Redesigning a minibinder against a Burkholderiaceae transposase

The target is a transposase from Burkholderiaceae, or possibly one domain of it: METSDYDGYTLWGHAILQQEGEGILQPERYAASGTITRGGKLIEASGILGLFDSEEEAHHAGLDWARAWVDAHG

The starting design is a 93-residue minibinder: SDLSIDEQLEILSEMIVLFIPQFSVIKKLDIPLEEKLRKAKKSYKIMLVFLEIMKQLAEENNDKKVKRKYRIFKRHAKKFKKKIKKLEKEVNN

Computed backbone of the complex, before any changes:
């Protein structure tokens, strides 16, 4: 679920749960980030791409970034 | 397009640091204990992947700075694992 094999790379879509302040009940927020590895080595990383209301949206945003990077550099 | 050793170390460190507080964040959620466990295990597995990459970076380049960072982050991962095992016992009771 967190990874995808693409064109010889391993793509990671990270959804990083955020704490929106102490003691405040808020909808869960997820920071999205993409990572690309190959042969167990780090190739590239996006940093934080944005905040999303669901784990699924953040996961897909990270993977979408990673796939676009491979398409542009592969 | 290739990252330097220092760039790789910086990125790997940033990724691992993002996951270190995840156990505490997850514990505070108003969700079932089994779901907390699932989320914590997921975070831990990602930490281990990046730790392994950092270990390989240190070994391939015989880089003392990377080795030191690897040891520090490995200790954090061990603490995270202990917290997961404690949570597993709570789920099973």
């Amino acid at each position: 679920m967190e990874t995808s094999d693409y064109d010889g790379y391993t793509l990671w879509g990270h959804a990083i749960l955020q704490q929106e302040g102490e003691g405040i009940l808020q909808p869960e927020r997820y920071a999205a980030s993409g990572t690309i590895t190959r042969g167990g080595k780090l190739i590239e990383a996006s940093g934080i791409l944005g905040l999303f209301d669901s784990e699924e949206e953040a996961h897909h945003a990270g993977l979408d970034w990673a796939r676009a990077w491979v398409d542009a550099h592969g | 397009s290739d990252l330097s050793i220092d760039e790789q170390l910086e990125i790997l460190s940033e990724m691992i640091v993002l996951f270190i507080p995840q156990f505490s964040v997850i514990k505070k959620l108003d969700i079932p204990l089994e779901e907390k466990l699932r989320k914590a295990k997921k975070s831990y597995k990602i930490m281990l992947v990046f730790l392994e990459i950092m270990k390989q970076l240190a070994e391939e380049n015989n880089d003392k700075k990377v080795k030191r960072k690897y040891r520090i982050f490995k200790r954090h991962a061990k603490k995270f694992k202990k917290k997961i095992k404690k949570l597993e016992k709570e789920v099973n009771n």

All structures and outcomes here come from computational prediction, not from laboratory measurement.

Round 1 gives the binder phenylalanine in place of both Val25 and Lys39, and aspartate in place of Glu60. It scores far below the starting design, which remains the incumbent. Originally, Val25 rests on target Leu17 and Gln19, Lys39 hydrogen-bonds to target Tyr30 and pairs with target Glu55, and Glu60 pairs with target Lys41. The variant cannot be placed reliably, so lost charge pairing is only a possible cause.

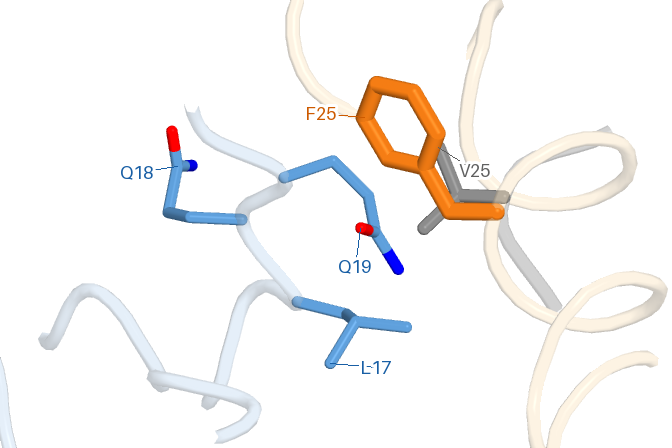
Phenylalanine (orange) in place of Val25 (gray), with target Leu17, Gln18 and Gln19 (blue). Dashes in these pictures mark polar contacts in a single prediction; the text follows the consensus of the predictions, so the two can differ.

Round 2 puts valine in place of Ile11 and histidine in place of Val25. The predicted effect is negative. Position 11 shifts from target Leu42 to target Ala45, while His25 gains a hydrogen bond to the backbone of target Gln19 but leaves target Leu17. Contacts gained here and elsewhere may not repay the lost packing on those leucines.

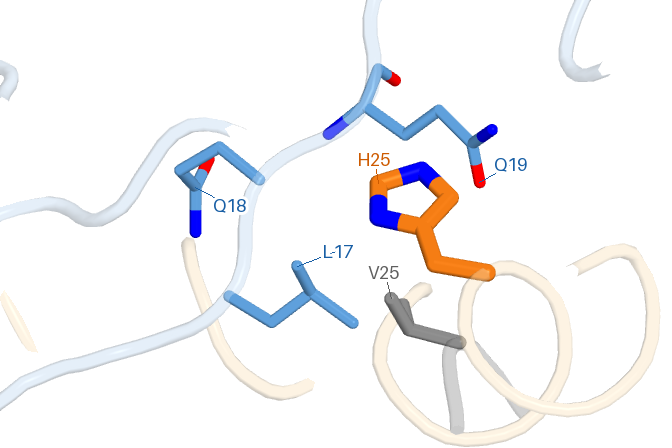
Histidine in place of Val25, with target Leu17, Gln18 and Gln19.

Round 3 tries tyrosine in place of Phe19 and tryptophan in place of Gln22. Predicted binding is sharply reduced. In the incumbent, Phe19 lies against target His14 and Ile16, and Gln22 hydrogen-bonds to the backbone of target Leu17. Larger side chains may crowd this strand, though there is no trustworthy model to check.

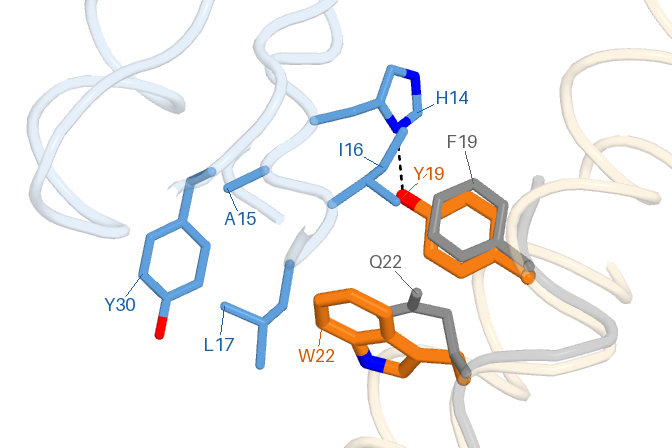
Tyrosine in place of Phe19 and tryptophan in place of Gln22, with target His14 through Leu17 and Tyr30.

With leucine in place of Ile26 and proline in place of Leu29, round 4 is far inferior by the score. Ile26 only grazes target Leu17, whereas Leu29 reaches from a loop to target Leu17 and Glu28. Proline could remove that packing and distort the loop, but the variant's placement is uncertain.

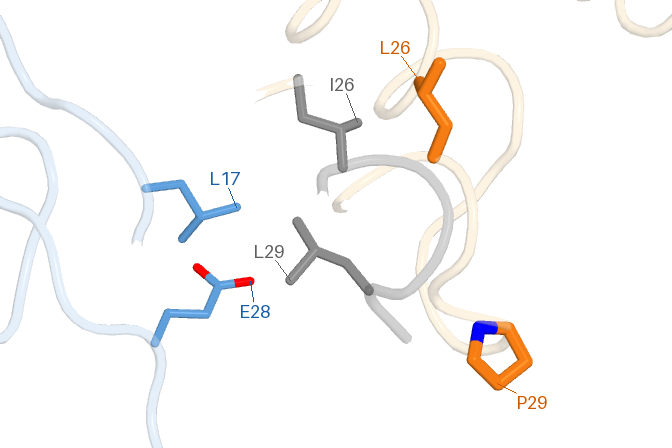
Leucine in place of Ile26 and proline in place of Leu29, overlaid on the incumbent's pose, with target Leu17 and Glu28.

Round 5 combines methionine in place of Gln8, tyrosine in place of Leu12 and alanine in place of Leu29. The predicted effect is strongly negative, and no dependable complex emerges. Leu12 normally sits against target Leu42, which Gln8 brushes. Tyrosine may be too bulky there, or alanine too short to cover target Leu17.

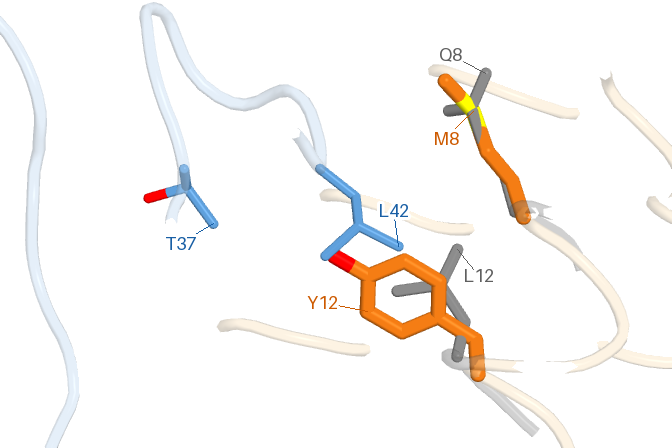
Methionine in place of Gln8 and tyrosine in place of Leu12, overlaid on the incumbent's pose, with target Thr37 and Leu42.

Round 6 puts lysine in place of Val25 and glutamate in place of Lys45. Predicted binding is improved, and this design becomes the incumbent. Lys25 keeps valine's contacts with target Leu17 and Gln19, and binder Gln22 now also packs against that leucine. Position 45, previously without a lasting contact, just reaches target Met1. Lysine's long, positively tipped chain may suit this acidic target, but either substitution could be responsible.

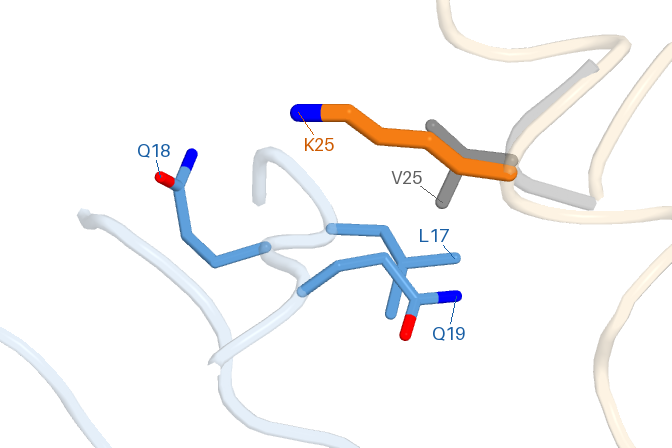
Lysine in place of Val25, with target Leu17, Gln18 and Gln19.

Round 7, with glutamine in place of Lys25 and isoleucine in place of Val49, scores far below the new incumbent. Position 25 keeps target Gln19 but loses target Leu17, and position 49 keeps target Trp12 but loses target Met1. Binder Leu3, Met15 and Phe50 also shed contacts, suggesting that the interface loosens broadly.

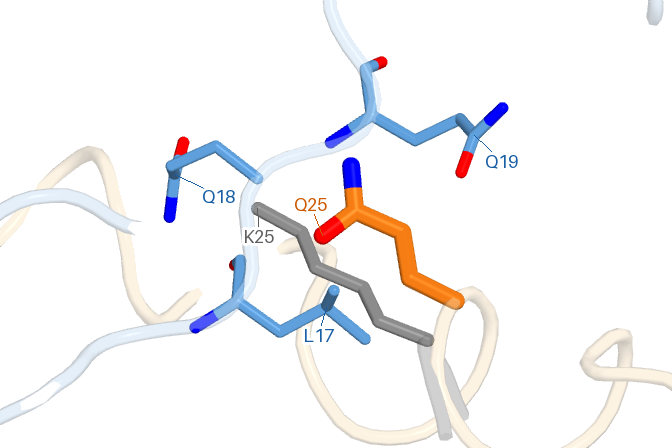
Glutamine in place of Lys25, with target Leu17, Gln18 and Gln19.

Round 8 brings glutamine in place of Leu18 and asparagine in place of Gln22. Predicted binding is reduced. Gln18 still meets target Ile16, though it is a more polar partner for that greasy side chain. Asparagine, a carbon shorter than glutamine, loses the hydrogen bond to the backbone of target Leu17. Binder Lys25 bonds to that backbone instead, apparently without making up the difference.

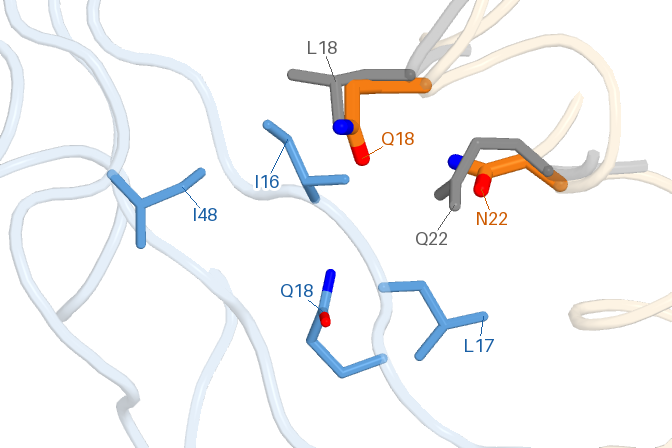
Glutamine in place of Leu18 and asparagine in place of Gln22, with target Ile16, Leu17, Gln18 and Ile48.

Round 9 uses glutamate in place of Lys25 and serine in place of Ile53. By the score it is far inferior. Glu25 holds target Leu17 but loses target Gln19. Ser53 trades light contact with target Thr37, Gly40 and Leu42 for a hydrogen bond to that glycine's backbone. Added negative charge near an acidic loop and lost nonpolar surface are both plausible costs.

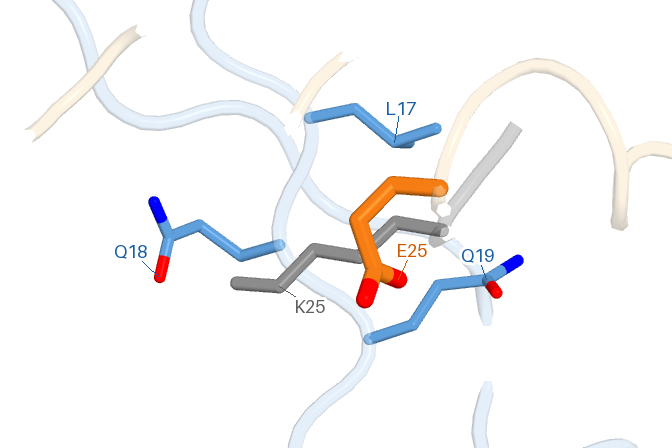
Glutamate in place of Lys25, with target Leu17, Gln18 and Gln19.

Round 10 combines glycine in place of Lys42 with leucine in place of both Ile53 and Ile84. It scores above the incumbent, and all three substitutions carry forward. Leu53 settles against target Thr37, Gly40 and Lys41, in an area isoleucine only skimmed, while position 84 makes no lasting contact. Binder positions 42 and 60 lose salt bridges to target Glu55 and Lys41 respectively, but binder Lys39 gains one to target Glu28. Leucine's fit is a reasonable explanation, though it is not tested alone.

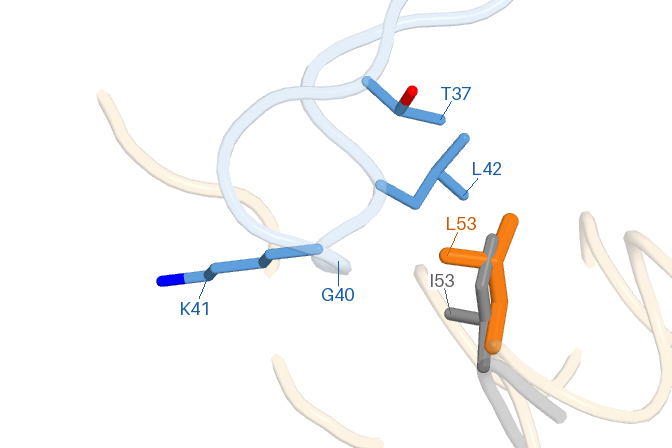
Leucine in place of Ile53, with target Thr37, Gly40, Lys41 and Leu42.

Round 11 tries lysine in place of Leu29 and glutamine in place of Leu53. Predicted binding is greatly reduced. The old leucines cover target Leu17 and Glu28 at one site and target Thr37, Gly40 and Lys41 at the other. Polar replacements probably serve these patches poorly, although no reliable arrangement is found.

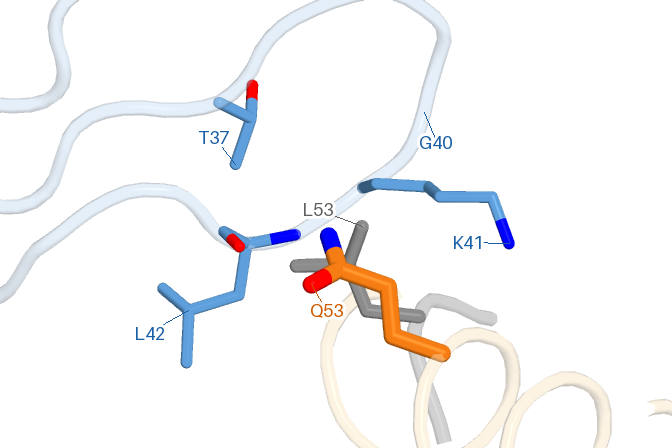
Glutamine in place of Leu53, with target Thr37, Gly40, Lys41 and Leu42.

In round 12, isoleucine in place of both Gln22 and Lys25 has a negative predicted effect. Ile22 cannot hydrogen-bond through its side chain and hardly reaches target Leu17, while Ile25 retains only target Gln19. Binder Met15, Leu29 and Lys39 lose packing too. Hydrophobicity seems a poor substitute for reach and hydrogen bonding here.

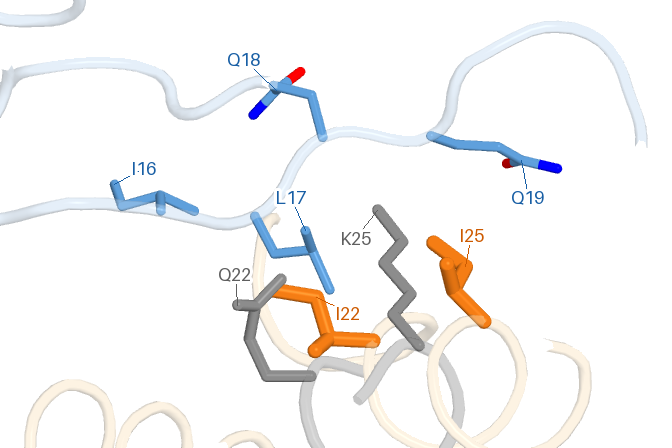
Isoleucine in place of Gln22 and Lys25, with target Ile16 through Gln19.

Round 13 puts lysine in place of Leu12, methionine in place of Gln22 and aspartate in place of Arg38. It scores far below the incumbent and cannot be positioned with confidence. Each change could hurt: lysine brings charge to target Leu42, methionine lacks the amide that bonds to target Leu17, and aspartate would repel target Glu55, arginine's salt-bridge partner.

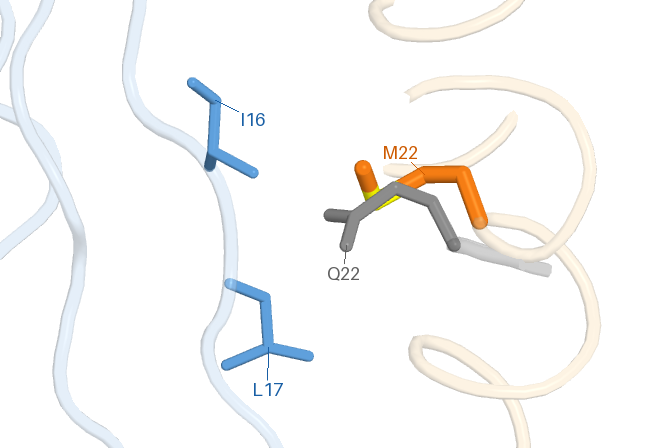
Methionine in place of Gln22, overlaid on the incumbent's pose, with target Ile16 and Leu17.

Round 14 has glutamate in place of Gln22 and tryptophan in place of Ile46, and is inferior by the score. Glu22 keeps the backbone hydrogen bond to target Leu17 and adds target Ile16. Where isoleucine meets only target Met1, tryptophan also spreads over target Trp12, Gly13 and His14. Binder Lys39 loses its packing against target Glu55, but the contacts do not clearly explain the result.

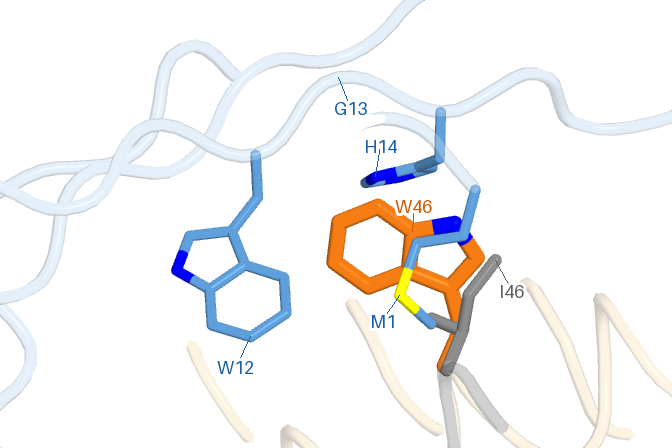
Tryptophan in place of Ile46, with target Met1, Trp12, Gly13 and His14.

Round 15 repeats glutamate in place of Gln22, now with threonine in place of Leu53. The predicted effect is strongly negative. Glu22 again keeps its hydrogen bond, but the smaller Thr53 retains only target Lys41, and binder Leu18 leaves target Ile16. Thinner packing may be the cost, perhaps compounded by glutamate's charge.

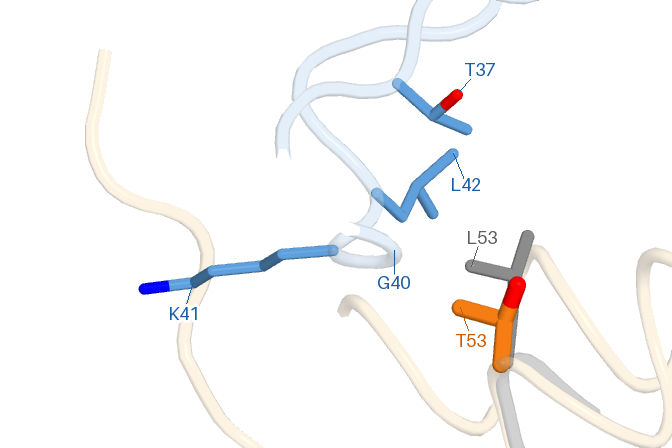
Threonine in place of Leu53, with target Thr37, Gly40, Lys41 and Leu42.

Round 16 brings glutamate in place of Asp2 and alanine in place of Ile46. It is superior by the score and becomes the incumbent. Position 2 gives up a faint contact with target Lys41. Ala46 only brushes target Met1 and His14, where isoleucine pressed on the methionine, and binder Gln22 gains packing against target Ile16. A smaller residue may let the binder seat better, though the two substitutions are not separated.

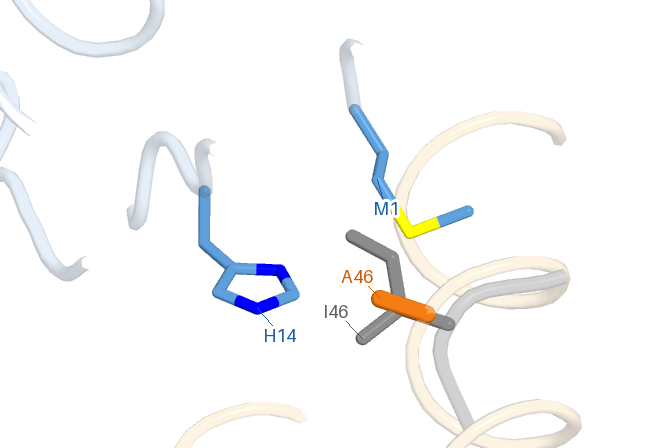
Alanine in place of Ile46, with target Met1 and His14.

Round 17 tries valine in place of Gln8 and phenylalanine in place of Ile11. Predicted binding is sharply reduced. In the incumbent, both original residues lean on target Leu42. Valine may fall short of it and phenylalanine may crowd it, but the modelled complex is too uncertain to tell.

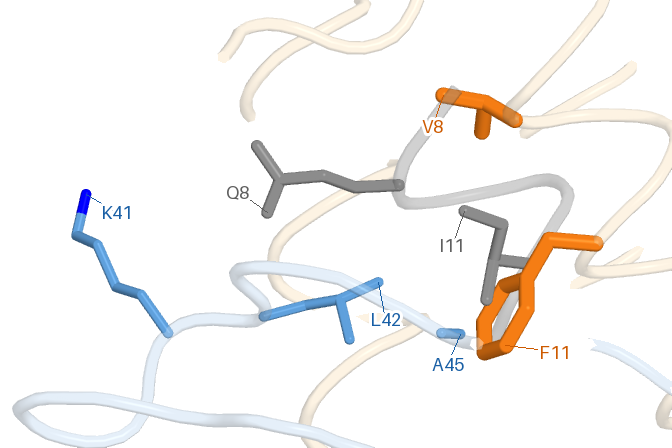
Valine in place of Gln8 and phenylalanine in place of Ile11, with target Lys41, Leu42 and Ala45.

The best design is the one from round 16, which scores far above the start and has a confidently predicted interface. It carries Glu2, Lys25, Gly42, Glu45, Ala46, Leu53 and Leu84: SELSIDEQLEILSEMIVLFIPQFSKIKKLDIPLEEKLRKAKGSYEAMLVFLELMKQLAEENNDKKVKRKYRIFKRHAKKFKKKLKKLEKEVNN

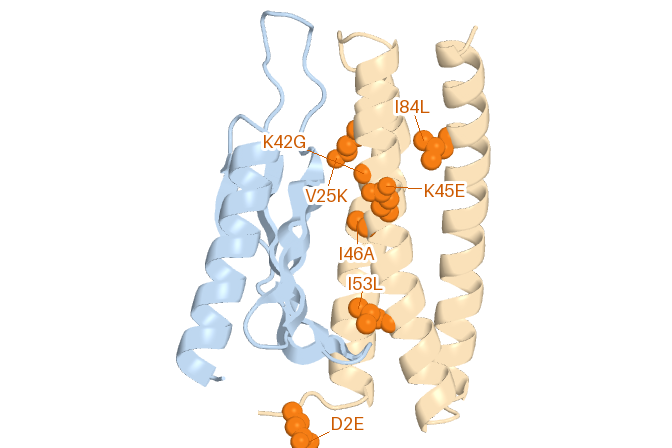
The final complex, with the target pale blue, the binder pale orange and side chains that differ from the start as orange spheres.

Every round changes several residues, so preferences at single positions are inferences. In and around the binder's first helix, the predictions favor keeping Leu3, Gln8, Ile11 and Leu12 around target Leu42, and the nonpolar Met15, Leu18 and Phe19 over target His14 and Ile16. Around target Leu17 they favor a hydrogen-bonding glutamine at binder position 22, lysine at 25 and leucine at 29. Binder Lys28 adds a salt bridge to target Glu20.

On the second helix, the predictions favor positive charge at 38 and 39, facing target Glu55 and, for Lys39, target Glu28. They also favor a small residue at 46, nonpolar Val49 and Phe50 against target Met1, Trp12, His14 and Thr35, and leucine at 53 beside target Thr37, Gly40 and Lys41. The changes to avoid, going by the lower-scoring designs, are new aromatic bulk at the interface, polar residues in place of the packing leucines, and negative charge at binder positions 22, 25 or 38.